Redesigning a nanobody against a DUF1579 protein

The target was a bacterial DUF1579 domain-containing protein: MTGDVMGKPVVYDMLAGPTLAGAFTEIHMIDAKQPPEYEARVFIGYDDESDSIIAHWMDSFGARYSIPHGTGTLTADTIRFVVPYADGPFRDTLIYDEKGGAWQFVIEASQGDGSWKHFARYSVQPTDGRR

The starting nanobody, numbered sequentially along its chain, was: QVQLVESGGGSVQAGGSLRLSCAASGKLLGISYFGWFRQAPGKEREGVAALDDFFEKTYYADSVKGRFTVSLDNAKNTVYLQMNSLKPEDTALYYCAAAYVGGGAGLRPRLYDYWGQGTQVTVSA

In silico complex, binder last:
């Protein structure tokens, strides 16, 4: 998984799969550098009552930055959720690109005037058939 | 793991100027807040000036507006506090602090995750 955070290039290892008795899908991202500079575990679940995605983003920034959870939607090739951080909402979009056989992760921050500022982008390519 | 090292403190007469520096190193990915805080003997630590490099915002205590300027040199990972028109009440131990993007740190010391050891500023009447 390659991309940038605030314009700085990053390379992450990424694994995704069911967890917690299938109640969530976990996405585990870890910086490929040694020692790693960043690690995240993102838990994505579905709430039948609200027909919505619930996402919990836990990372190496610390517990203060892991609250509150995000809410959003799922379509055929896109997961999108918004996390209401103290500095303003961040919007996460995960898009499957069938043409390229890859996922795109795009993270944007609300600027408070209806516009969104780029925060991060990752392109997730299959390796040796893993995904 | 972020390390912050302050420098530039010292003694100056009222009306003088000093420039504090804070060199940041370590795992800086996601750090966007840099803040200057001060603590005088017998007083609580207070926010002086801060910036958020991602949202491009600056924060100043009312007591220092127009006299102090916070800035960042991204190439050197160094934040500066330019202190002009210094007054005896500016005498304190000055700390540099850093926090990650999104947390709303501003001038609130409890929202900063990493701290320097401090540098003394003394302003004589």
């Amino acid at each position: 998984m390659t991309g940038d955070v605030m314009g700085k290039p990053v390379v992450y290892d990424m694994l995704a799969g069911p967890t917690l008795a299938g109640a969530f899908t976990e996405i585990h991202m870890i910086d490929a550098k040694q020692p790693p500079e960043y690690e995240a575990r993102v838990f994505i679940g579905y709430d039948d009552e609200s027909d919505s995605i619930i996402a919990h983003w836990m990372d190496s920034f610390g517990a203060r930055y892991s609250i509150p959870h995000g809410t959003g939607t799922l379509t055929a090739d896109t997961i999108r959720f918004v996390v209401p951080y103290a500095d303003g909402p961040f919007r996460d979009t995960l898009i499957y690109d069938e043409k390229g056989g890859a996922w795109q992760f795009v993270i944007e921050a609300s600027q408070g005037d209806g516009s969104w500022k780029h925060f991060a982008r990752y392109s997730v390519q299959p390796t040796d058939g893993r995904r | 793991q972020v390390q912050l090292v302050e420098s530039g403190g010292g003694s100056v007469q009222a009306g003088g100027s000093l420039r504090l520096s804070c060199a940041a190193s370590g795992k800086l990915l996601g750090i966007s807040y840099f803040g200057w805080f001060r603590q005088a003997p017998g007083k609580e630590r207070e926010g002086v000036a801060a910036l958020d490099d991602f949202f491009e915002k600056t924060y100043y205590a009312d007591s220092v507006k127009g006299r102090f300027t916070v800035s960042l040199d991204n190439a050197k990972n160094t934040v500066y506090l330019q202190m002009n028109s210094l007054k005896p009440e500016d005498t304190a131990l000055y700390y540099c602090a850093a926090a990650y993007v999104g947390g709303g740190a501003g001038l609130r010391p409890r929202l900063y995750d990493y701290w320097g050891q401090g540098t003394q500023v003394t302003v004589s009447a």

All structures and effects on binding were predicted by computation rather than measured.

1. We began with Tyr100Ser/Gly103Asp in the nanobody's CDR3, which was predicted to impair binding severely. Tyr100 had rested against the target's Phe61 and Tyr65, and the Gly103 backbone had hydrogen-bonded to target Asp87. The complex could not be modelled reliably, but lost aromatic contact and charge repulsion were both plausible causes.

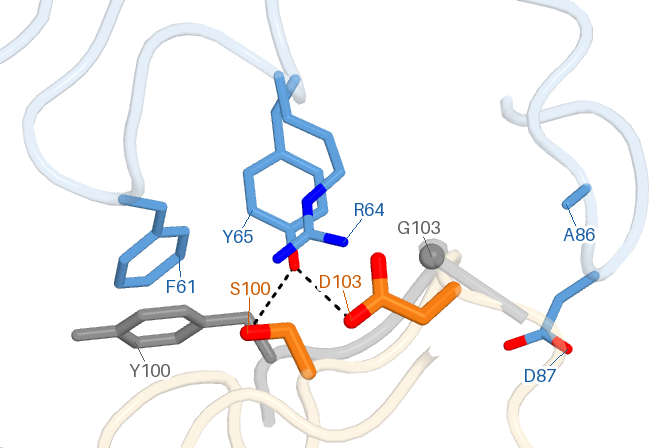
Tyr100Ser/Gly103Asp near target Phe61, Tyr65 and Asp87, with old side chains gray, new ones orange and target residues blue. Here and below, any dashes link polar atoms that lie close in one sampled model; a bond that most other predictions lack is treated as absent in the text.

2. Tyr33Leu/Tyr112Arg was expected to reduce affinity. In CDR1, Tyr33 had hydrogen-bonded to target Asp87, something leucine's side chain cannot do. In CDR3, Tyr112 had only grazed target Arg64, where another arginine might be repelled. The new binding arrangement was uncertain.

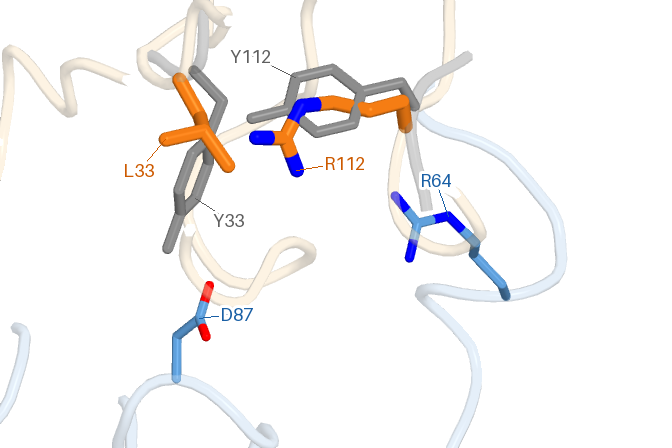
Tyr33Leu/Tyr112Arg with target Arg64 and Asp87.

3. Phe55Tyr, in CDR2, was predicted to be harmless. The ring stayed against target Asp87 and Ala109 but left Phe90. Nearby, the nanobody's Phe54 lost its backbone bond to target Lys117 and its contact with His118, and Glu56 lost its salt bridge to Lys117. Those contacts apparently mattered little, and the starting design remained the running best.

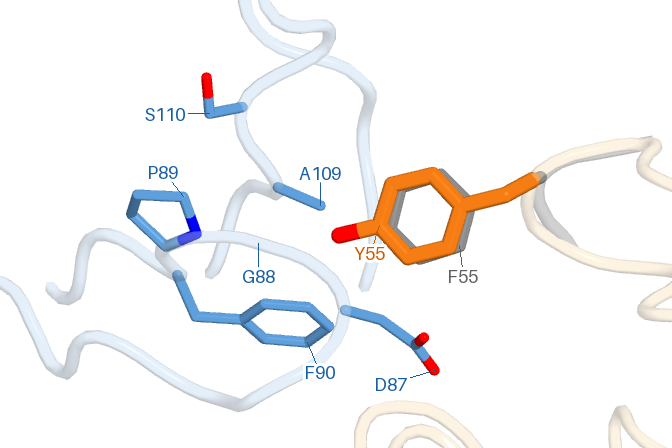
Phe55Tyr beside target Asp87, Phe90 and Ala109.

4. The calculation disfavored Gly30Tyr/Phe55Tyr/Val101Phe/Gly103Leu and gave no dependable complex. Gly30 had brushed target Met6 and Phe61, Val101 had touched Phe119, and Gly103 had bonded to Asp87. Since Phe55Tyr alone was tolerated, crowding from the other larger side chains was one possibility.

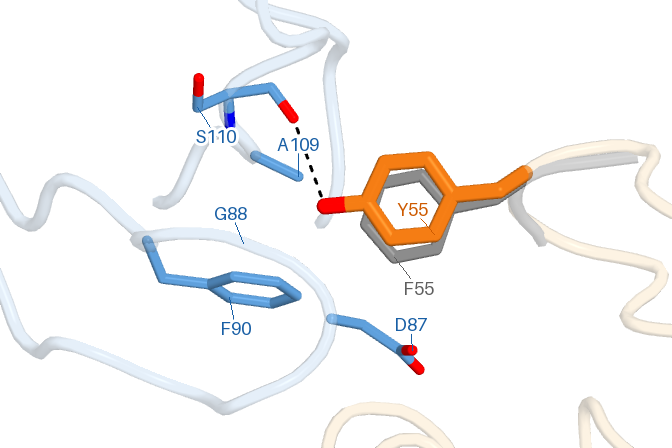
Phe55Tyr, one of this design's mutations, near target Asp87, Phe90 and Ala109.

5. Phe55Trp/Tyr100Met/Gly104His/Leu111Ile was predicted to diminish binding sharply. It enlarged the ring beside target Phe90, removed the ring against Phe61 and Tyr65, and replaced a glycine bonded to Asp87. Leu111 had been peripheral. With no trustworthy model, the causes could not be separated.

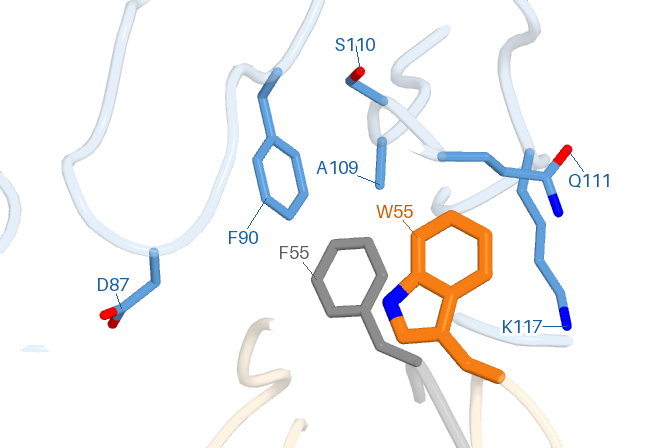
Phe55Trp, one of this design's mutations, near target Asp87, Phe90 and Ala109.

6. Phe55Tyr/Tyr100Arg was expected to leave affinity about unchanged. Arg100 kept tyrosine's contacts with target Phe61 and Tyr65, adding a salt bridge to Asp59 and a hydrogen bond to Tyr85, while the nanobody's Ile31 reached Phe61. Losses may have offset these gains: Tyr55 touched only Asp87, and the Phe54–His118, Glu56–Lys117 and one Gly102–Asp87 interaction disappeared. Neither mutation was kept.

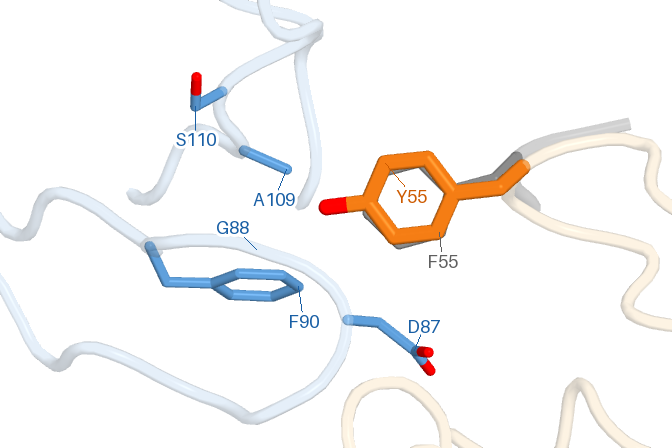
Phe55Tyr, one of this design's mutations, beside target Asp87, Phe90 and Ala109.

7. Tyr100Asp/Gly104Ser was strongly disfavored by the calculation, leaving the docking unresolved. A short, charged aspartate would probably cover target Phe61 and Tyr65 poorly. Serine might also have altered the backbone through which Gly104 bonded to Asp87.

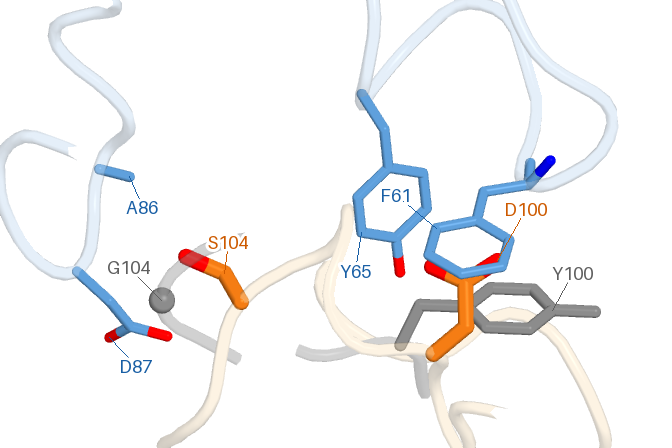
Tyr100Asp/Gly104Ser laid onto the earlier design's pose, with target Phe61, Tyr65 and Asp87.

8. Phe55Tyr/Glu56Asp/Val101Ile/Leu111Glu was predicted to be harmful. The mutations shortened the salt-bridge partner of target Lys117, enlarged the residue against Phe119 and placed an acid near Arg64 and Tyr65. No reliable complex emerged, and the old contacts did not explain the result.

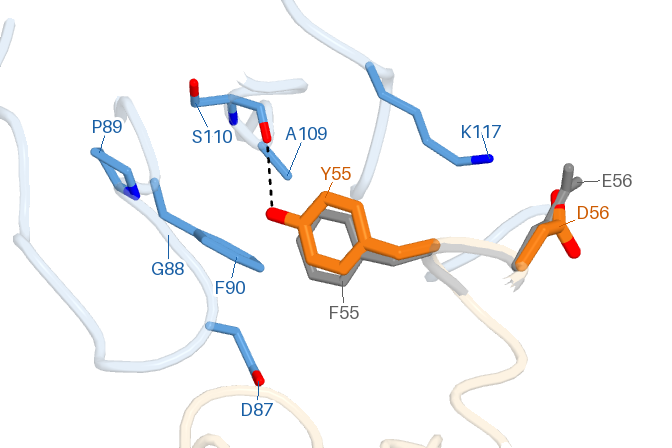
Phe55Tyr/Glu56Asp, part of this design, near target Asp87, Phe90, Ala109 and Lys117.

9. For Tyr100His/Val101Leu/Leu111Phe/Tyr112Ser, the prediction was a large drop in affinity. Positions 111 and 112 had hardly engaged the target, so suspicion fell on the smaller, more polar ring facing target Phe61 and Tyr65, or the leucine facing Phe119. The model was too uncertain to decide.

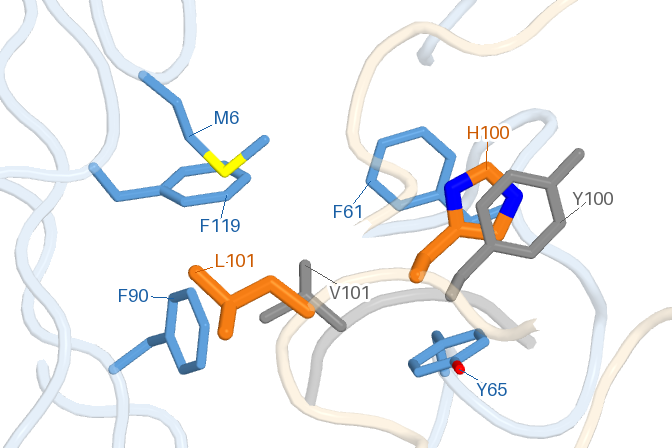
Tyr100His/Val101Leu, part of this design, near target Phe61, Tyr65 and Phe119.

10. Gly102Arg, in CDR3, was predicted to boost binding. Glycine had offered only backbone hydrogen bonds, to target Ala86 and Asp87. Arginine kept these, lay against Phe61, Tyr65, Tyr85 and Phe90, bonded to the Tyr65 backbone and formed a salt bridge with Asp59. A long side chain with a positive tip suits an aromatic pocket containing an acid, and here Tyr100 stayed in place too. Although the nanobody's Gly103 lost its bond to Asp87, this became the running best.

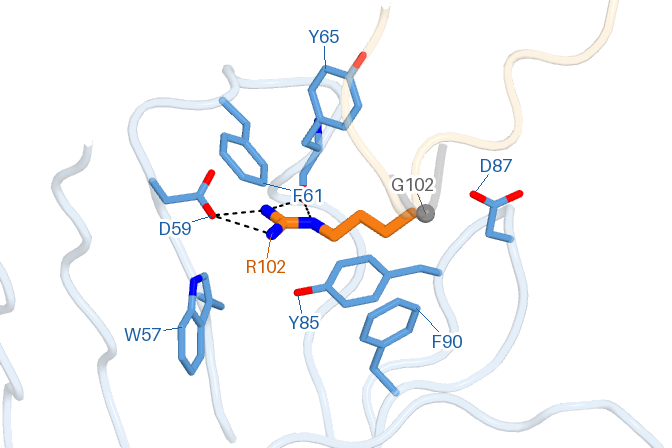
Gly102Arg among target Asp59, Phe61, Tyr65, Tyr85 and Phe90.

11. Phe54Ile, in CDR2, was expected to reduce affinity greatly. Phe54 had nestled among target Met6, Ala109, Lys117, His118 and Phe119. The variant could not be placed with confidence, but this lone mutation suggested that a branched aliphatic side chain could not replace the broad, flat ring.

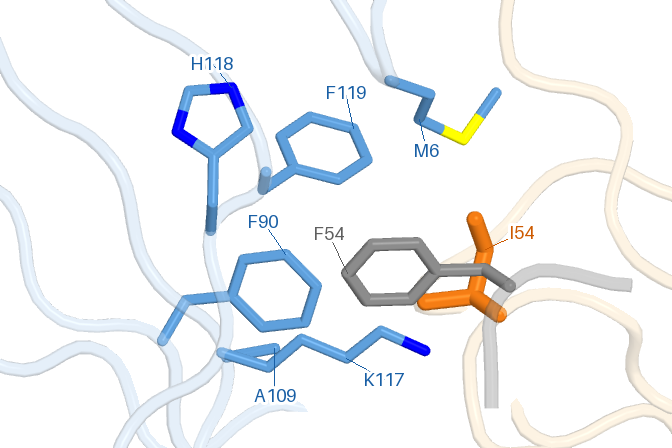
Phe54Ile among target Met6, Ala109, Lys117, His118 and Phe119.

12. Asp52Asn/Val101Ile/Gly103Leu/Leu111Lys was favored by the calculation. In CDR2, Asn52 removed a negative charge close to target Asp87. Ile101 extended valine's contact with Phe119 to Asp87 and Phe90, which the nanobody's Phe55 and Arg102 no longer touched. Leu103 leaned on target Arg64 and Tyr65 and restored the backbone bond to Asp87. Lys111 gave up leucine's packing against Arg64 but kept a backbone bond to it, and the nanobody's Arg110 gained another.

No single mutation could take the credit. Val101Ile and Gly103Leu had also appeared in disfavored designs, so context probably mattered. All four were carried into the running best.

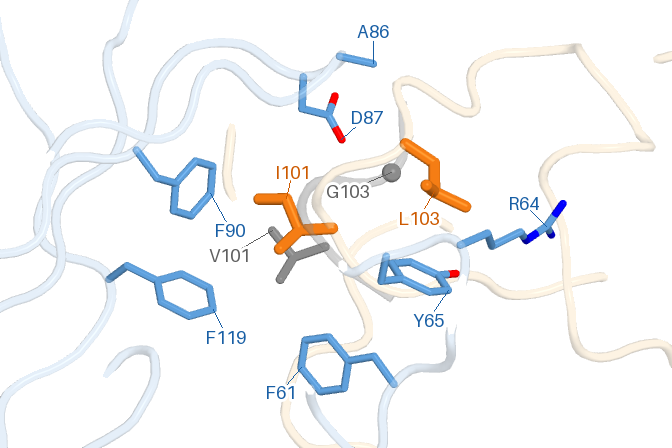
Val101Ile/Gly103Leu, part of this design, near target Arg64, Tyr65, Asp87, Phe90 and Phe119.

13. Gly30His/Ser32Val, in CDR1, was predicted to improve binding. Both original residues had merely skimmed the target. Now His30 sat against target Tyr38 and Phe61, and Val32 against Met6. Together they presumably covered this largely nonpolar surface better, outweighing the loss of the Phe55–Asp87 contact and the Glu56–Lys117 salt bridge. Both joined the running best.

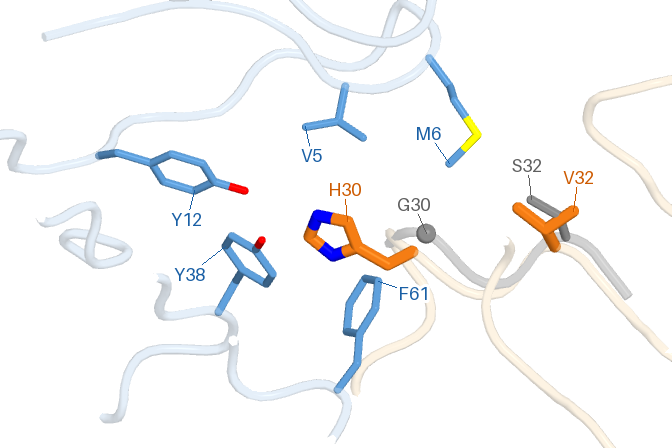
Gly30His/Ser32Val beside target Met6, Tyr38 and Phe61.

14. Leu29Ala/Ile101Ala/Arg102Pro/Tyr112Ile was predicted to be very harmful, with no credible docking. The alanines shortened side chains that had touched target Lys8 and the Phe90–Phe119 patch, while Tyr112 had been marginal. Proline could neither form the Asp59 salt bridge nor donate a backbone hydrogen bond, making it a likely contributor.

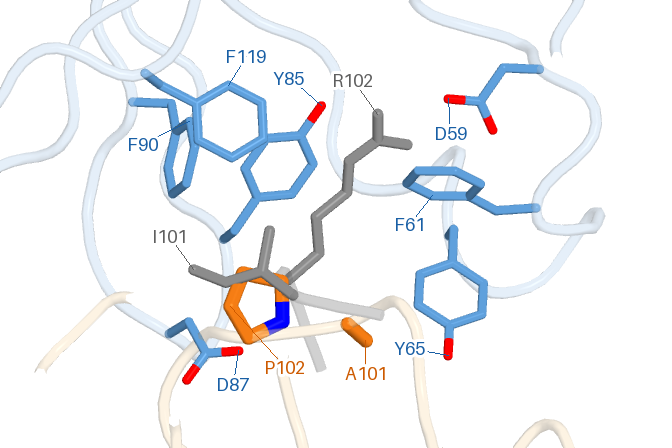
Ile101Ala/Arg102Pro, part of this design, laid onto the earlier pose with target Asp59, Tyr85, Phe90 and Phe119.

15. The calculation heavily disfavored Tyr100Asp/Arg102Ser. The structure was uncertain, but both original side chains had covered target Phe61 and Tyr65, and Arg102 had paired with Asp59. Two short polar replacements probably left that site unfilled.

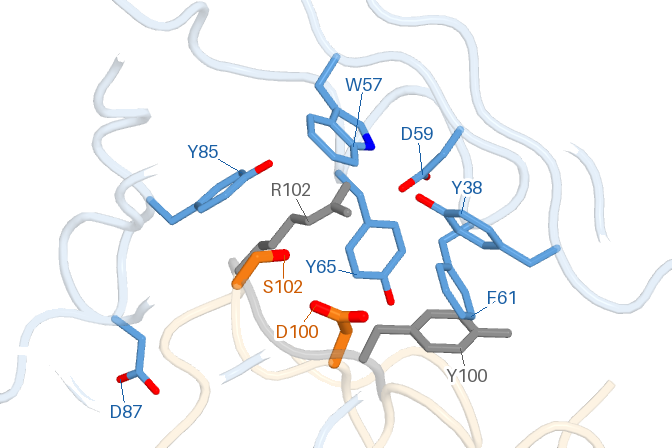
Tyr100Asp/Arg102Ser near target Asp59, Phe61, Tyr65 and Tyr85.

16. Tyr100Asn/Ile101Arg/Leu103Met/Gly104Phe was expected to reduce affinity markedly. It removed the ring against target Phe61 and Tyr65, put a charge by Phe90 and Phe119, and changed two residues whose backbones had bonded to Asp87. Without a reliable complex, none could be singled out.

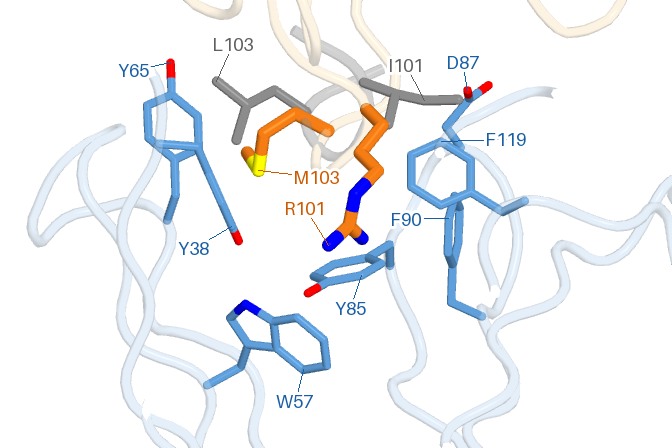
Ile101Arg/Leu103Met, part of this design, near target Tyr65, Asp87, Phe90 and Phe119.

The best overall was design 13, carrying Gly30His/Ser32Val/Asp52Asn/Val101Ile/Gly102Arg/Gly103Leu/Leu111Lys. Its interface was modelled confidently, and it was predicted to bind far better than the start.

Its sequence was: QVQLVESGGGSVQAGGSLRLSCAASGKLLHIVYFGWFRQAPGKEREGVAALNDFFEKTYYADSVKGRFTVSLDNAKNTVYLQMNSLKPEDTALYYCAAAYIRLGAGLRPRKYDYWGQGTQVTVSA

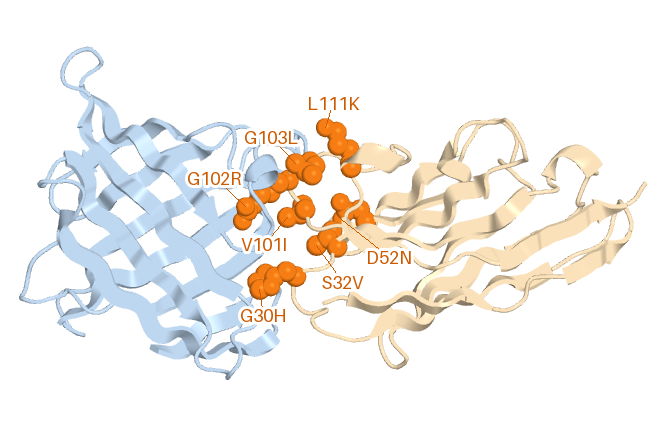
The final complex, with the target pale blue, the nanobody pale orange and side chains that differ from the start as orange spheres.

So what did this target want? The clearest evidence came from single mutations. The predictions favored arginine at nanobody position 102, reaching past the target's aromatic residues to Asp59, and phenylalanine at 54, against Met6 and Phe119. They also favored a long or large side chain at 100, over target Phe61 and Tyr65. Tyrosine served there and arginine was tolerated, whereas every design with another residue fared much worse, though always alongside other mutations.

Around target Asp87, the favored designs kept the nanobody's Tyr33, Gly104 and CDR3 backbone hydrogen bonds, and the best had neutral Asn52. In combination, the predictions also favored hydrophobic Ile101, Leu103 and Val32, with a histidine ring at 30. The nanobody's Asp113 remained paired with target Arg64, while position 55 accepted either phenylalanine or tyrosine, and Glu56's salt bridge appeared dispensable. The calculations argued against replacing the ring at 54 with isoleucine and, less directly, against short side chains at 100 and 102 or added acids near target Asp87.